# Nanobody mutations against a pseudaminic acid biosynthesis-associated methylase

The surface covered by the nanobody was a largely acidic patch on a pseudaminic acid biosynthesis-associated methylase from Halobacteria. A stretch of strand ran through it, mixing carboxylates with small hydrophobic side chains, and helices and loops bordered it. All structures here were computed, and every verdict on binding is a prediction drawn from a modelled interface, never a measurement.

Target sequence: MTNRSKQYRYWNGEFGRRYWERHPTTVDGFDDLRTEQWGPGETQSEVMRRFVADIDRESDVLEVGCATGIQLEILSRLGFEDLFGVDFHRWALERAQRDRPALSPIEATATALPFRDGQFDLVFTNETLITVPPAKIDRVMAEIVRCSNEWIWGLEFHADEYTEIEWRGEDDLLWKTDFCERYLENHDLELVDAEVIEYRENDDLDGAFLLRKRDAT

Starting nanobody: QVQLQESGGGLVQAGESLRLSCAASGGTFSRYAMGWFRQAPGKEREFVASISLSGSRTYAMDFVKGRFTISRDNSKNTLYLQMNSLKPEDTAVYYCAAARFYYRYQKESKFNYWGQGTQVTVSS

A model of the two together, with the target as the first chain:
Amino acid sequence: MTNRSKQYRYWNGEFGRRYWERHPTTVDGFDDLRTEQWGPGETQSEVMRRFVADIDRESDVLEVGCATGIQLEILSRLGFEDLFGVDFHRWALERAQRDRPALSPIEATATALPFRDGQFDLVFTNETLITVPPAKIDRVMAEIVRCSNEWIWGLEFHADEYTEIEWRGEDDLLWKTDFCERYLENHDLELVDAEVIEYRENDDLDGAFLLRKRDAT
Amino acid sequence: QVQLQESGGGLVQAGESLRLSCAASGGTFSRYAMGWFRQAPGKEREFVASISLSGSRTYAMDFVKGRFTISRDNSKNTLYLQMNSLKPEDTAVYYCAAARFYYRYQKESKFNYWGQGTQVTVSS
Repeated sequence: MTNRSKQYRYWNGEFGRRYWERHPTTVDGFDDLRTEQWGPGETQSEVMRRFVADIDRESDVLEVGCATGIQLEILSRLGFEDLFGVDFHRWALERAQRDRPALSPIEATATALPFRDGQFDLVFTNETLITVPPAKIDRVMAEIVRCSNEWIWGLEFHADEYTEIEWRGEDDLLWKTDFCERYLENHDLELVDAEVIEYRENDDLDGAFLLRKRDAT
Repeated sequence: QVQLQESGGGLVQAGESLRLSCAASGGTFSRYAMGWFRQAPGKEREFVASISLSGSRTYAMDFVKGRFTISRDNSKNTLYLQMNSLKPEDTAVYYCAAARFYYRYQKESKFNYWGQGTQVTVSS
């Protein structure tokens, strides 16, 4: 009997539902959560604003792992109009459709994105690469790089080395590493900017990074 | 391996200005967040200011805020520290340093590459 992976079963089941229930459903609520996590003067909206400041607002943008569409709404508030999202978490897509009916995110696996080479000017992830098993990360990154014409952005849990995260008594679901360095080691990309954001009340780290394809001509 | 060399230090009177430079070679300067540290005689080295890879974000400690300005020119592989309204307590050896990431709260341990330092002496 062939079962779907633990990652697919858990992220589409009760575990995934509980994980996403802890995230606010609005931009303002999510920014408040980030201020609690990162400290005064740091919000999701502000981090995204400063990293995309020089990206043309007429760009076509894809979020891989768009969940309920909060990050896409942040970009909409910044003036981006051509916003696209994919996720494999069916309940997240259903909630995105309910809460943000102007978005029409599609179900897709990150290892085989249903887009042509260079279809989007910016492809980004937010807390999505951490859900990808180490055995699949390089294939996922290759698809992200393939779909981008110019820009790649990420905001992910950060560690210097691949480290499994136990979450709610479960293993084999979440991982952190230096995702920025992994992109740079395996792809011909320019590092434009990179920050590590420390959590106020623990030793957790988020890494945000903006990459550019060297052959964007 | 990026290599760093400070210059522009010297002796000045209180209230005067100096501009420090840090030249980078042997690596890709624009890939690093940069910082200035200083060490007065008999004291531990302390963080002064930092700047992100692109230069889009800067931070300076309160004891120099409004007087010191960090900047960078990635086309010239050079980091700067403009020091205005210098005080005798600014007397120290100033070091530039490079890190892979910009951190809001900078610690010496986050910086992987260091210059040799340049002496700044402020007389009353």

Numbering is sequential along each chain and follows no antibody scheme. The target strand ran from Leu191 to Glu198. At the start, the binder's CDR2 gathered around target Asp193, while CDR3 lay along target Ala194 to Val196 and reached toward Asp178 and Glu181. All mutations were in the binder, and each variant was built on the best design so far and compared with it.

## R31L + S56H

R31L + S56H gave a predicted loss and was set aside. In CDR1, Arg31 had formed a salt bridge with target Glu181, whereas leucine made only a nonpolar contact with target Leu191. In CDR2, Ser56 had hydrogen-bonded to target Asp193, and histidine bonded to target Asp54 instead. Binder Ser54 gained contact with Asp193, but the new interactions apparently did not repay the two polar links given up.

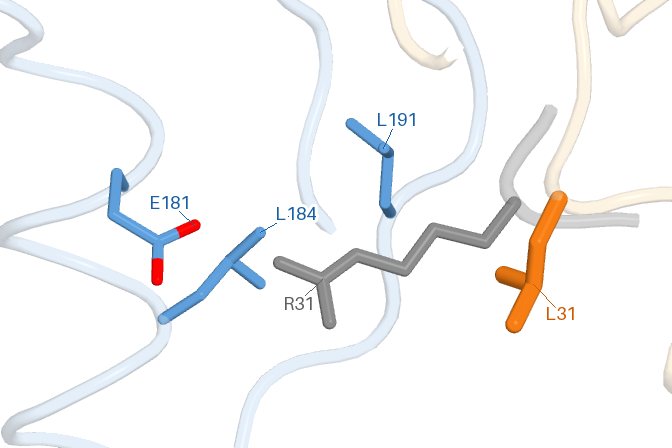
R31L near target Glu181, Leu184 and Leu191, with the old side chain gray, the new one orange and target residues blue. Only one of the repeated predictions is pictured each time, with dashes for its possible hydrogen bonds; some don't hold up in repeat predictions, and the text doesn't count them.

## S54N + Y103W

With S54N + Y103W, predicted affinity fell, and the starting design stayed. Tryptophan at CDR3 position 103 kept the tyrosine's contact with target Val196 and extended to Glu198 and Leu205. However, Asn54 merely rested against target Asp193, where serine had made a hydrogen bond. The bonds from binder Ser56 and the Leu53 backbone to that aspartate also disappeared. Disruption of this network may have outweighed the larger ring's reach.

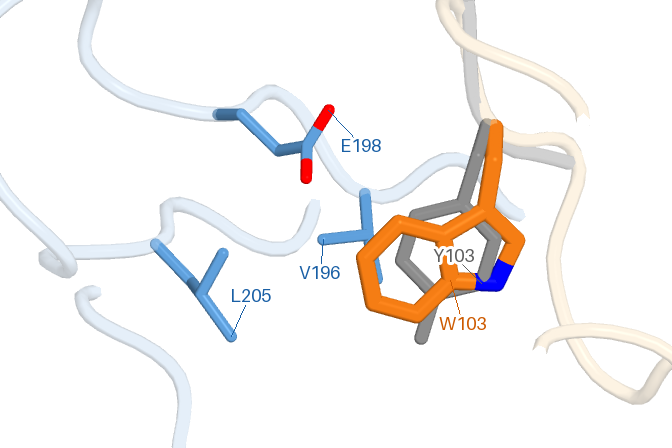
Y103W with target Val196, Glu198 and Leu205.

## S52R + R104A

S52R + R104A was strongly disfavored by the calculation and was dropped. Ser52 in CDR2 had only grazed target Asp193, while Arg104 in CDR3 had touched target Glu42 and hydrogen-bonded to the Pro40 backbone. The variant could not be placed reliably, so its contacts were unknown. Arginine might seem a natural partner for aspartate, but there may have been too little room for it at position 52.

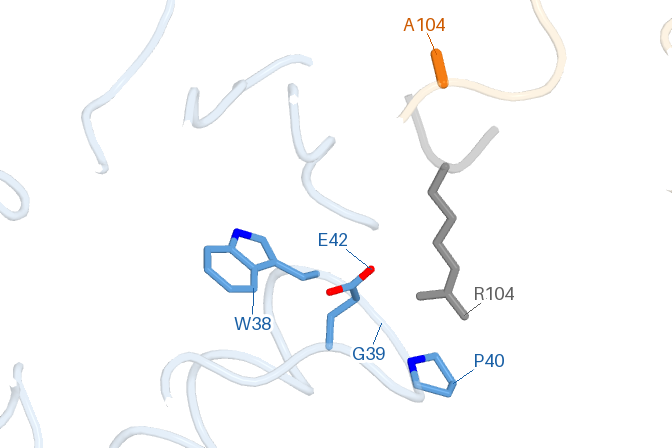
R104A laid onto the earlier design's pose, with target Trp38, Gly39, Pro40 and Glu42.

## S52A + Y102R + K110E

The combination S52A + Y102R + K110E brought a large predicted loss and was discarded. Ser52 and CDR3 Lys110 had been marginal contacts, near target Asp193 and Glu198 respectively. Tyr102 had lain against target Glu195 and paired its backbone with those of Ala194 and Val196. No dependable binding geometry emerged. Arginine could in principle make the same backbone bonds, so the ring may have helped position the loop, although the other mutations could also have been responsible.

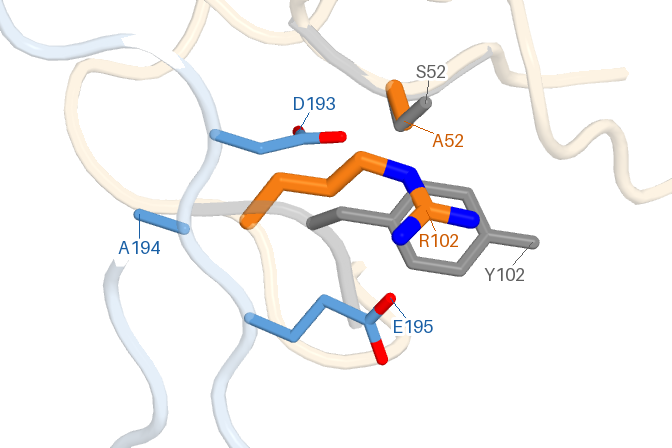
Y102R and S52A laid onto the earlier design's pose, with target Asp193, Ala194 and Glu195.

## Y102K + Y103K

Y102K + Y103K was predicted to be very harmful, again leaving the starting design in place. The two tyrosines had covered target Glu195 and Val196, and without them the model settled on no trustworthy arrangement. Positive charge alone was seemingly insufficient on this acidic surface, perhaps because flexible lysines cover a strand less well than flat rings.

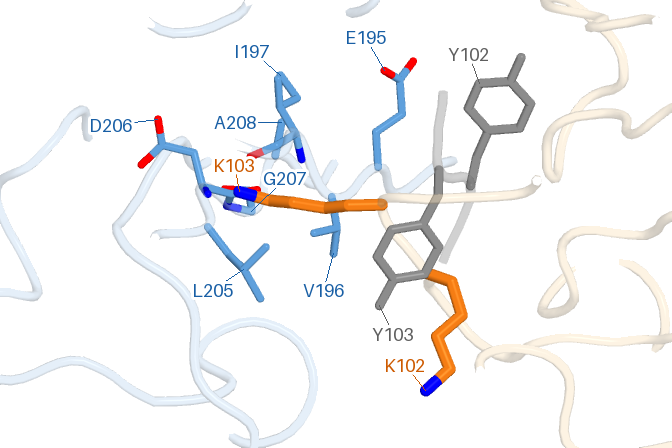
Y102K and Y103K laid onto the earlier design's pose, with target residues including Glu195, Val196, Ile197 and Leu205.

## R100K + F101Y

R100K + F101Y produced a predicted gain and became the best design so far. In CDR3, Lys100 preserved the arginine's salt bridges to target Asp178 and Glu181 and lay closer against the latter. Tyr101 retained the phenylalanine's contacts with target His158, Ala194 and Val196, left Glu195, reached Cys180 and hydrogen-bonded to Asp178. A hydroxyl plausibly suited this partly nonpolar site with a carboxylate at its edge, though neither mutation was tested alone.

Elsewhere, binder Tyr105 met target Glu198. The gain came despite lost backbone bonds from binder Leu53 to Asp193 and from Tyr102 to Ala194.

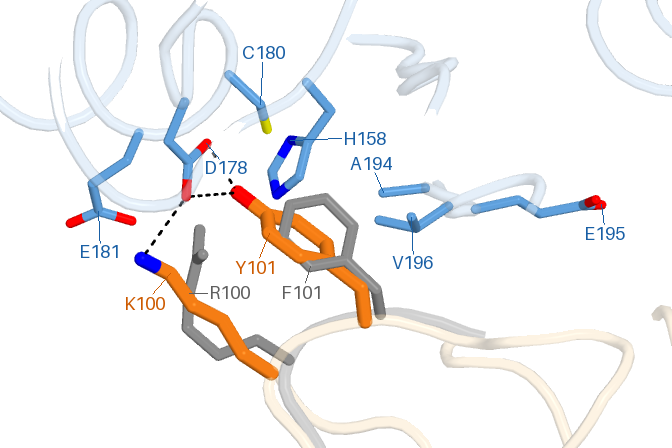
F101Y and R100K with target His158, Asp178, Cys180, Glu181, Ala194, Glu195 and Val196.

## R57P + Y101K

Predicted affinity fell sharply with R57P + Y101K, which was not kept. Arg57 in CDR2 had formed salt bridges with target Glu42 and Glu195 while lying against the like-charged Arg50. Proline has no charge and constrains the backbone, and lysine lacks the ring that had filled the Tyr101 site. The pose was too uncertain to show which mattered more.

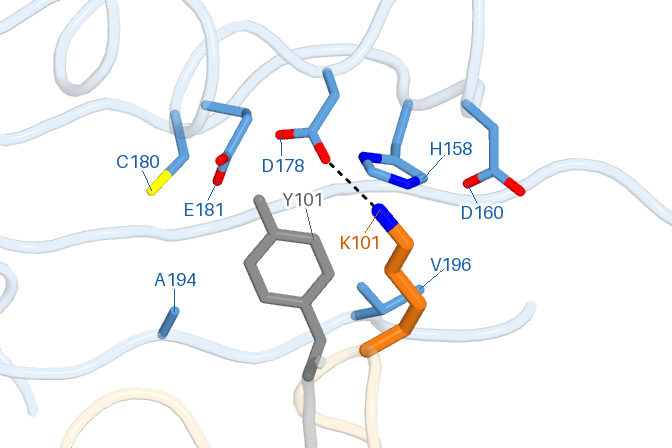
Y101K with target residues including His158, Asp178, Cys180, Ala194 and Val196.

## K100E + Y101K

K100E + Y101K led to a large predicted loss and was also set aside. Glu100 held no lasting contact, probably repelled by target Asp178 and Glu181, the lysine's former partners. Lys101 made a salt bridge to Asp178 and still touched His158 and Val196, but no longer reached Cys180 or Ala194. Neither that bridge nor a new backbone hydrogen bond between binder Ser54 and target Asp193 compensated.

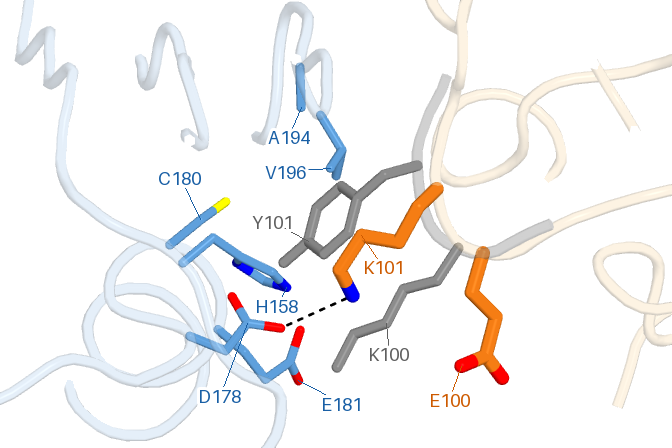
Y101K and K100E with target His158, Asp178, Cys180, Glu181, Ala194 and Val196.

## L53N + K100R + Y105E

L53N + K100R + Y105E was favored by the calculation and was carried forward. In CDR2, Asn53 traded the leucine's contact with target Leu191 for a backbone hydrogen bond to Asp193, and neighboring Ser54 gained one too. Arg100 kept only the salt bridge to target Glu181. In CDR3, Glu105 stayed against target Glu198 and added a backbone hydrogen bond, despite their like charges.

Binder Arg104 also gained a backbone bond to Glu198, and Arg31 reached target Leu184. The extra hydrogen bonding along the strand may explain the gain, but no single mutation could be credited.

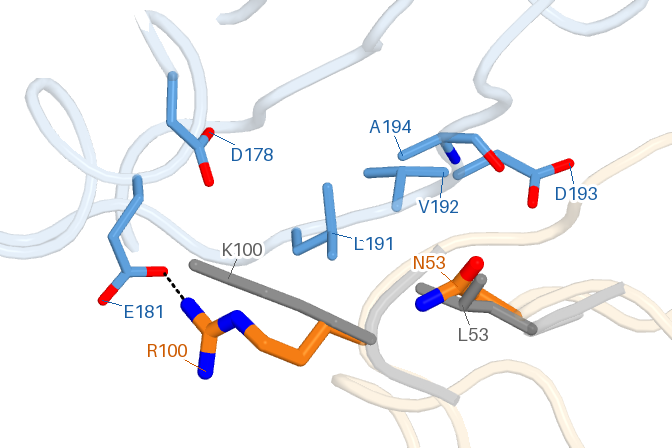
L53N and K100R with target Asp178, Glu181, Leu191, Val192, Asp193 and Ala194.

## R100K + R104G

R100K + R104G was predicted to be helpful and became the best design so far. The salt bridge from position 100 moved from target Glu181 to Asp178. Gly104 gave up the arginine's contacts with target Glu42 and Glu198, and binder Glu105 left Glu198 as well. Relief of that repulsion, or a more relaxed loop, may have helped, but the contacts did not clearly explain the result. Arg104 was dispensable here, which cast some suspicion on S52R in the earlier S52R + R104A variant.

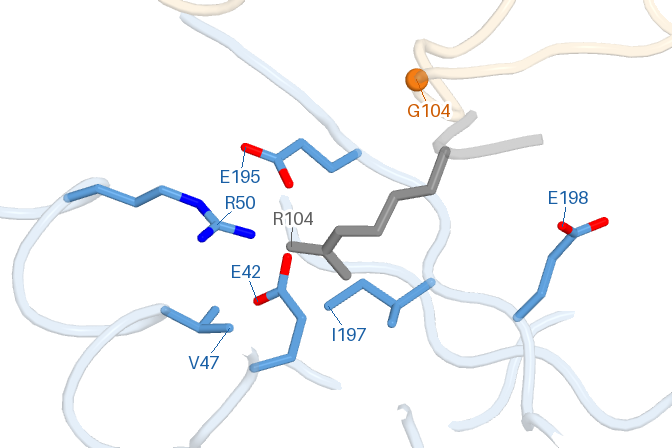
R104G with target Glu42, Val47, Arg50, Glu195, Ile197 and Glu198.

## N53L + R57K

For N53L + R57K, the outcome was a predicted loss, and the previous design was retained. Leu53 touched target Leu191 and Asp193 but lacked the asparagine's backbone hydrogen bond. Binder Ser52 lost a bond to Asp193, Ser54 lost its backbone bond there, and Arg31 left target Leu184. Lys57 remained beside target Arg50 but bridged to Glu42 instead of Glu195. Although Lys100 regained target Glu181, the thinner network around Asp193 was a plausible cost.

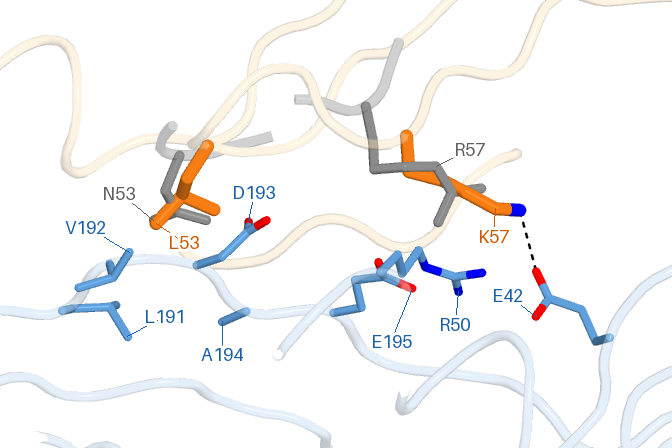
R57K and N53L with target Glu42, Arg50 and Leu191 through Glu195.

## N53R + S54N + Y101R

N53R + S54N + Y101R was heavily disfavored by the calculation and went no further. It replaced two residues bonded to target Asp193, along with the ring lying between target His158, Cys180 and Val196. No credible pose was found. Disturbing both regions may have cost more than two added positive charges could recover.

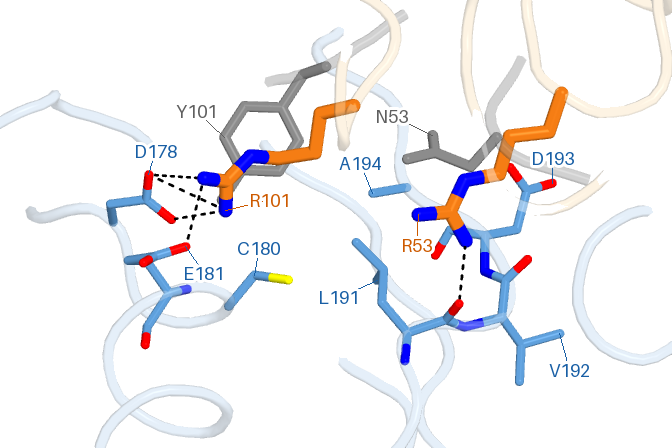
Y101R and N53R with target Asp178, Cys180, Glu181 and Leu191 through Ala194.

## S54D + Y103F

S54D + Y103F caused a steep fall in predicted affinity and was dropped. Phe103 touched target Val196 and Glu198 just as tyrosine had. Asp54, however, lost both of the serine's hydrogen bonds to target Asp193 and placed a negative charge beside it. That made S54D the likelier cause, though it was not isolated.

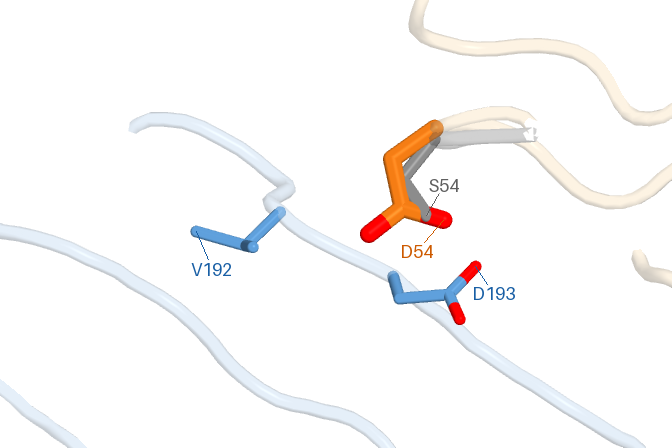
S54D with target Val192 and Asp193.

## N53Y + Y103I

N53Y + Y103I was predicted to be very harmful and was not adopted. Tyr53 spread over target Leu191, Asp193 and Ala194, but the backbone bonds from binder positions 53 and 54 to Asp193 vanished. Ile103 still touched target Val196 and Glu198. Added bulk in CDR2 seemed a poor exchange for hydrogen bonds, although losing the ring at 103 may also have contributed.

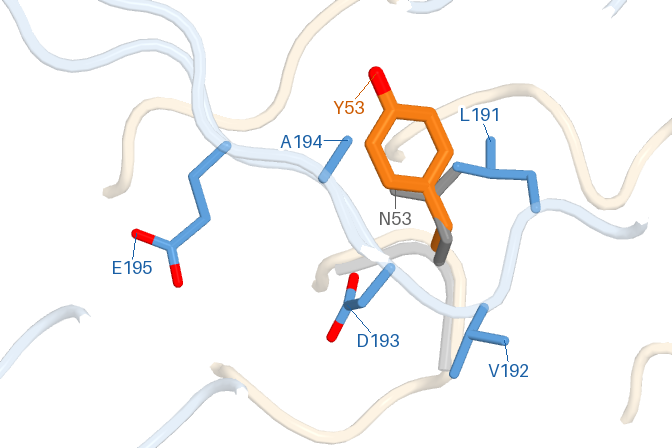
N53Y with target Leu191, Val192, Asp193, Ala194 and Glu195.

## The resulting design and the target's preferences

The best design overall came from the R100K + R104G step and differed from the start by L53N + R100K + F101Y + R104G + Y105E. It showed a large predicted gain over the starting nanobody, with a confidently modelled interface.

Final nanobody: QVQLQESGGGLVQAGESLRLSCAASGGTFSRYAMGWFRQAPGKEREFVASISNSGSRTYAMDFVKGRFTISRDNSKNTLYLQMNSLKPEDTAVYYCAAAKYYYGEQKESKFNYWGQGTQVTVSS

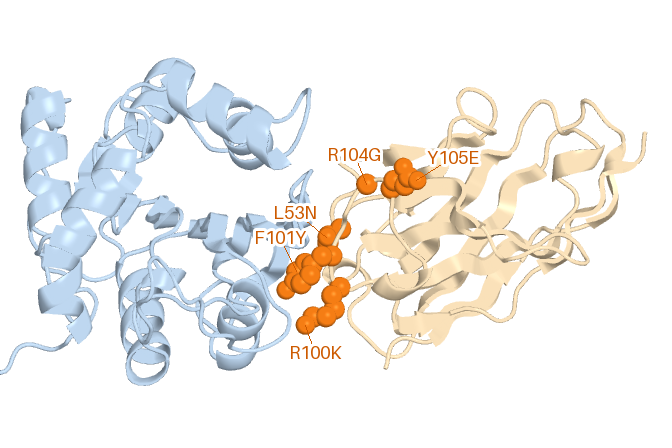
The whole final complex, with the target pale blue, the binder pale orange and side chains that differ from the start as orange spheres.

The predictions favored small, neutral polar residues around target Asp193, supplied by binder Ser52, Asn53, Ser54 and Ser56. They also favored aromatic cover along the strand: binder Tyr101 across target His158, Cys180, Ala194 and Val196 with a hydrogen bond to Asp178, Tyr102 against Glu195 with a backbone bond to Val196, and Tyr103 over Val196 and Glu198.

Positive charge was favored where it had a specific partner, as with binder Arg31 at target Glu181, Arg57 at Glu195 and Lys100 at Asp178. Arginine at 100 also appeared in a favored variant, and position 104 needed no side chain. Since mutations always came in groups, these preferences remain inferences. The calculations argued against bulky residues at binder positions 52 and 53, acidic ones at 54 and 100, and replacing the rings at 101 to 103 with lysine or arginine simply because the target is acidic.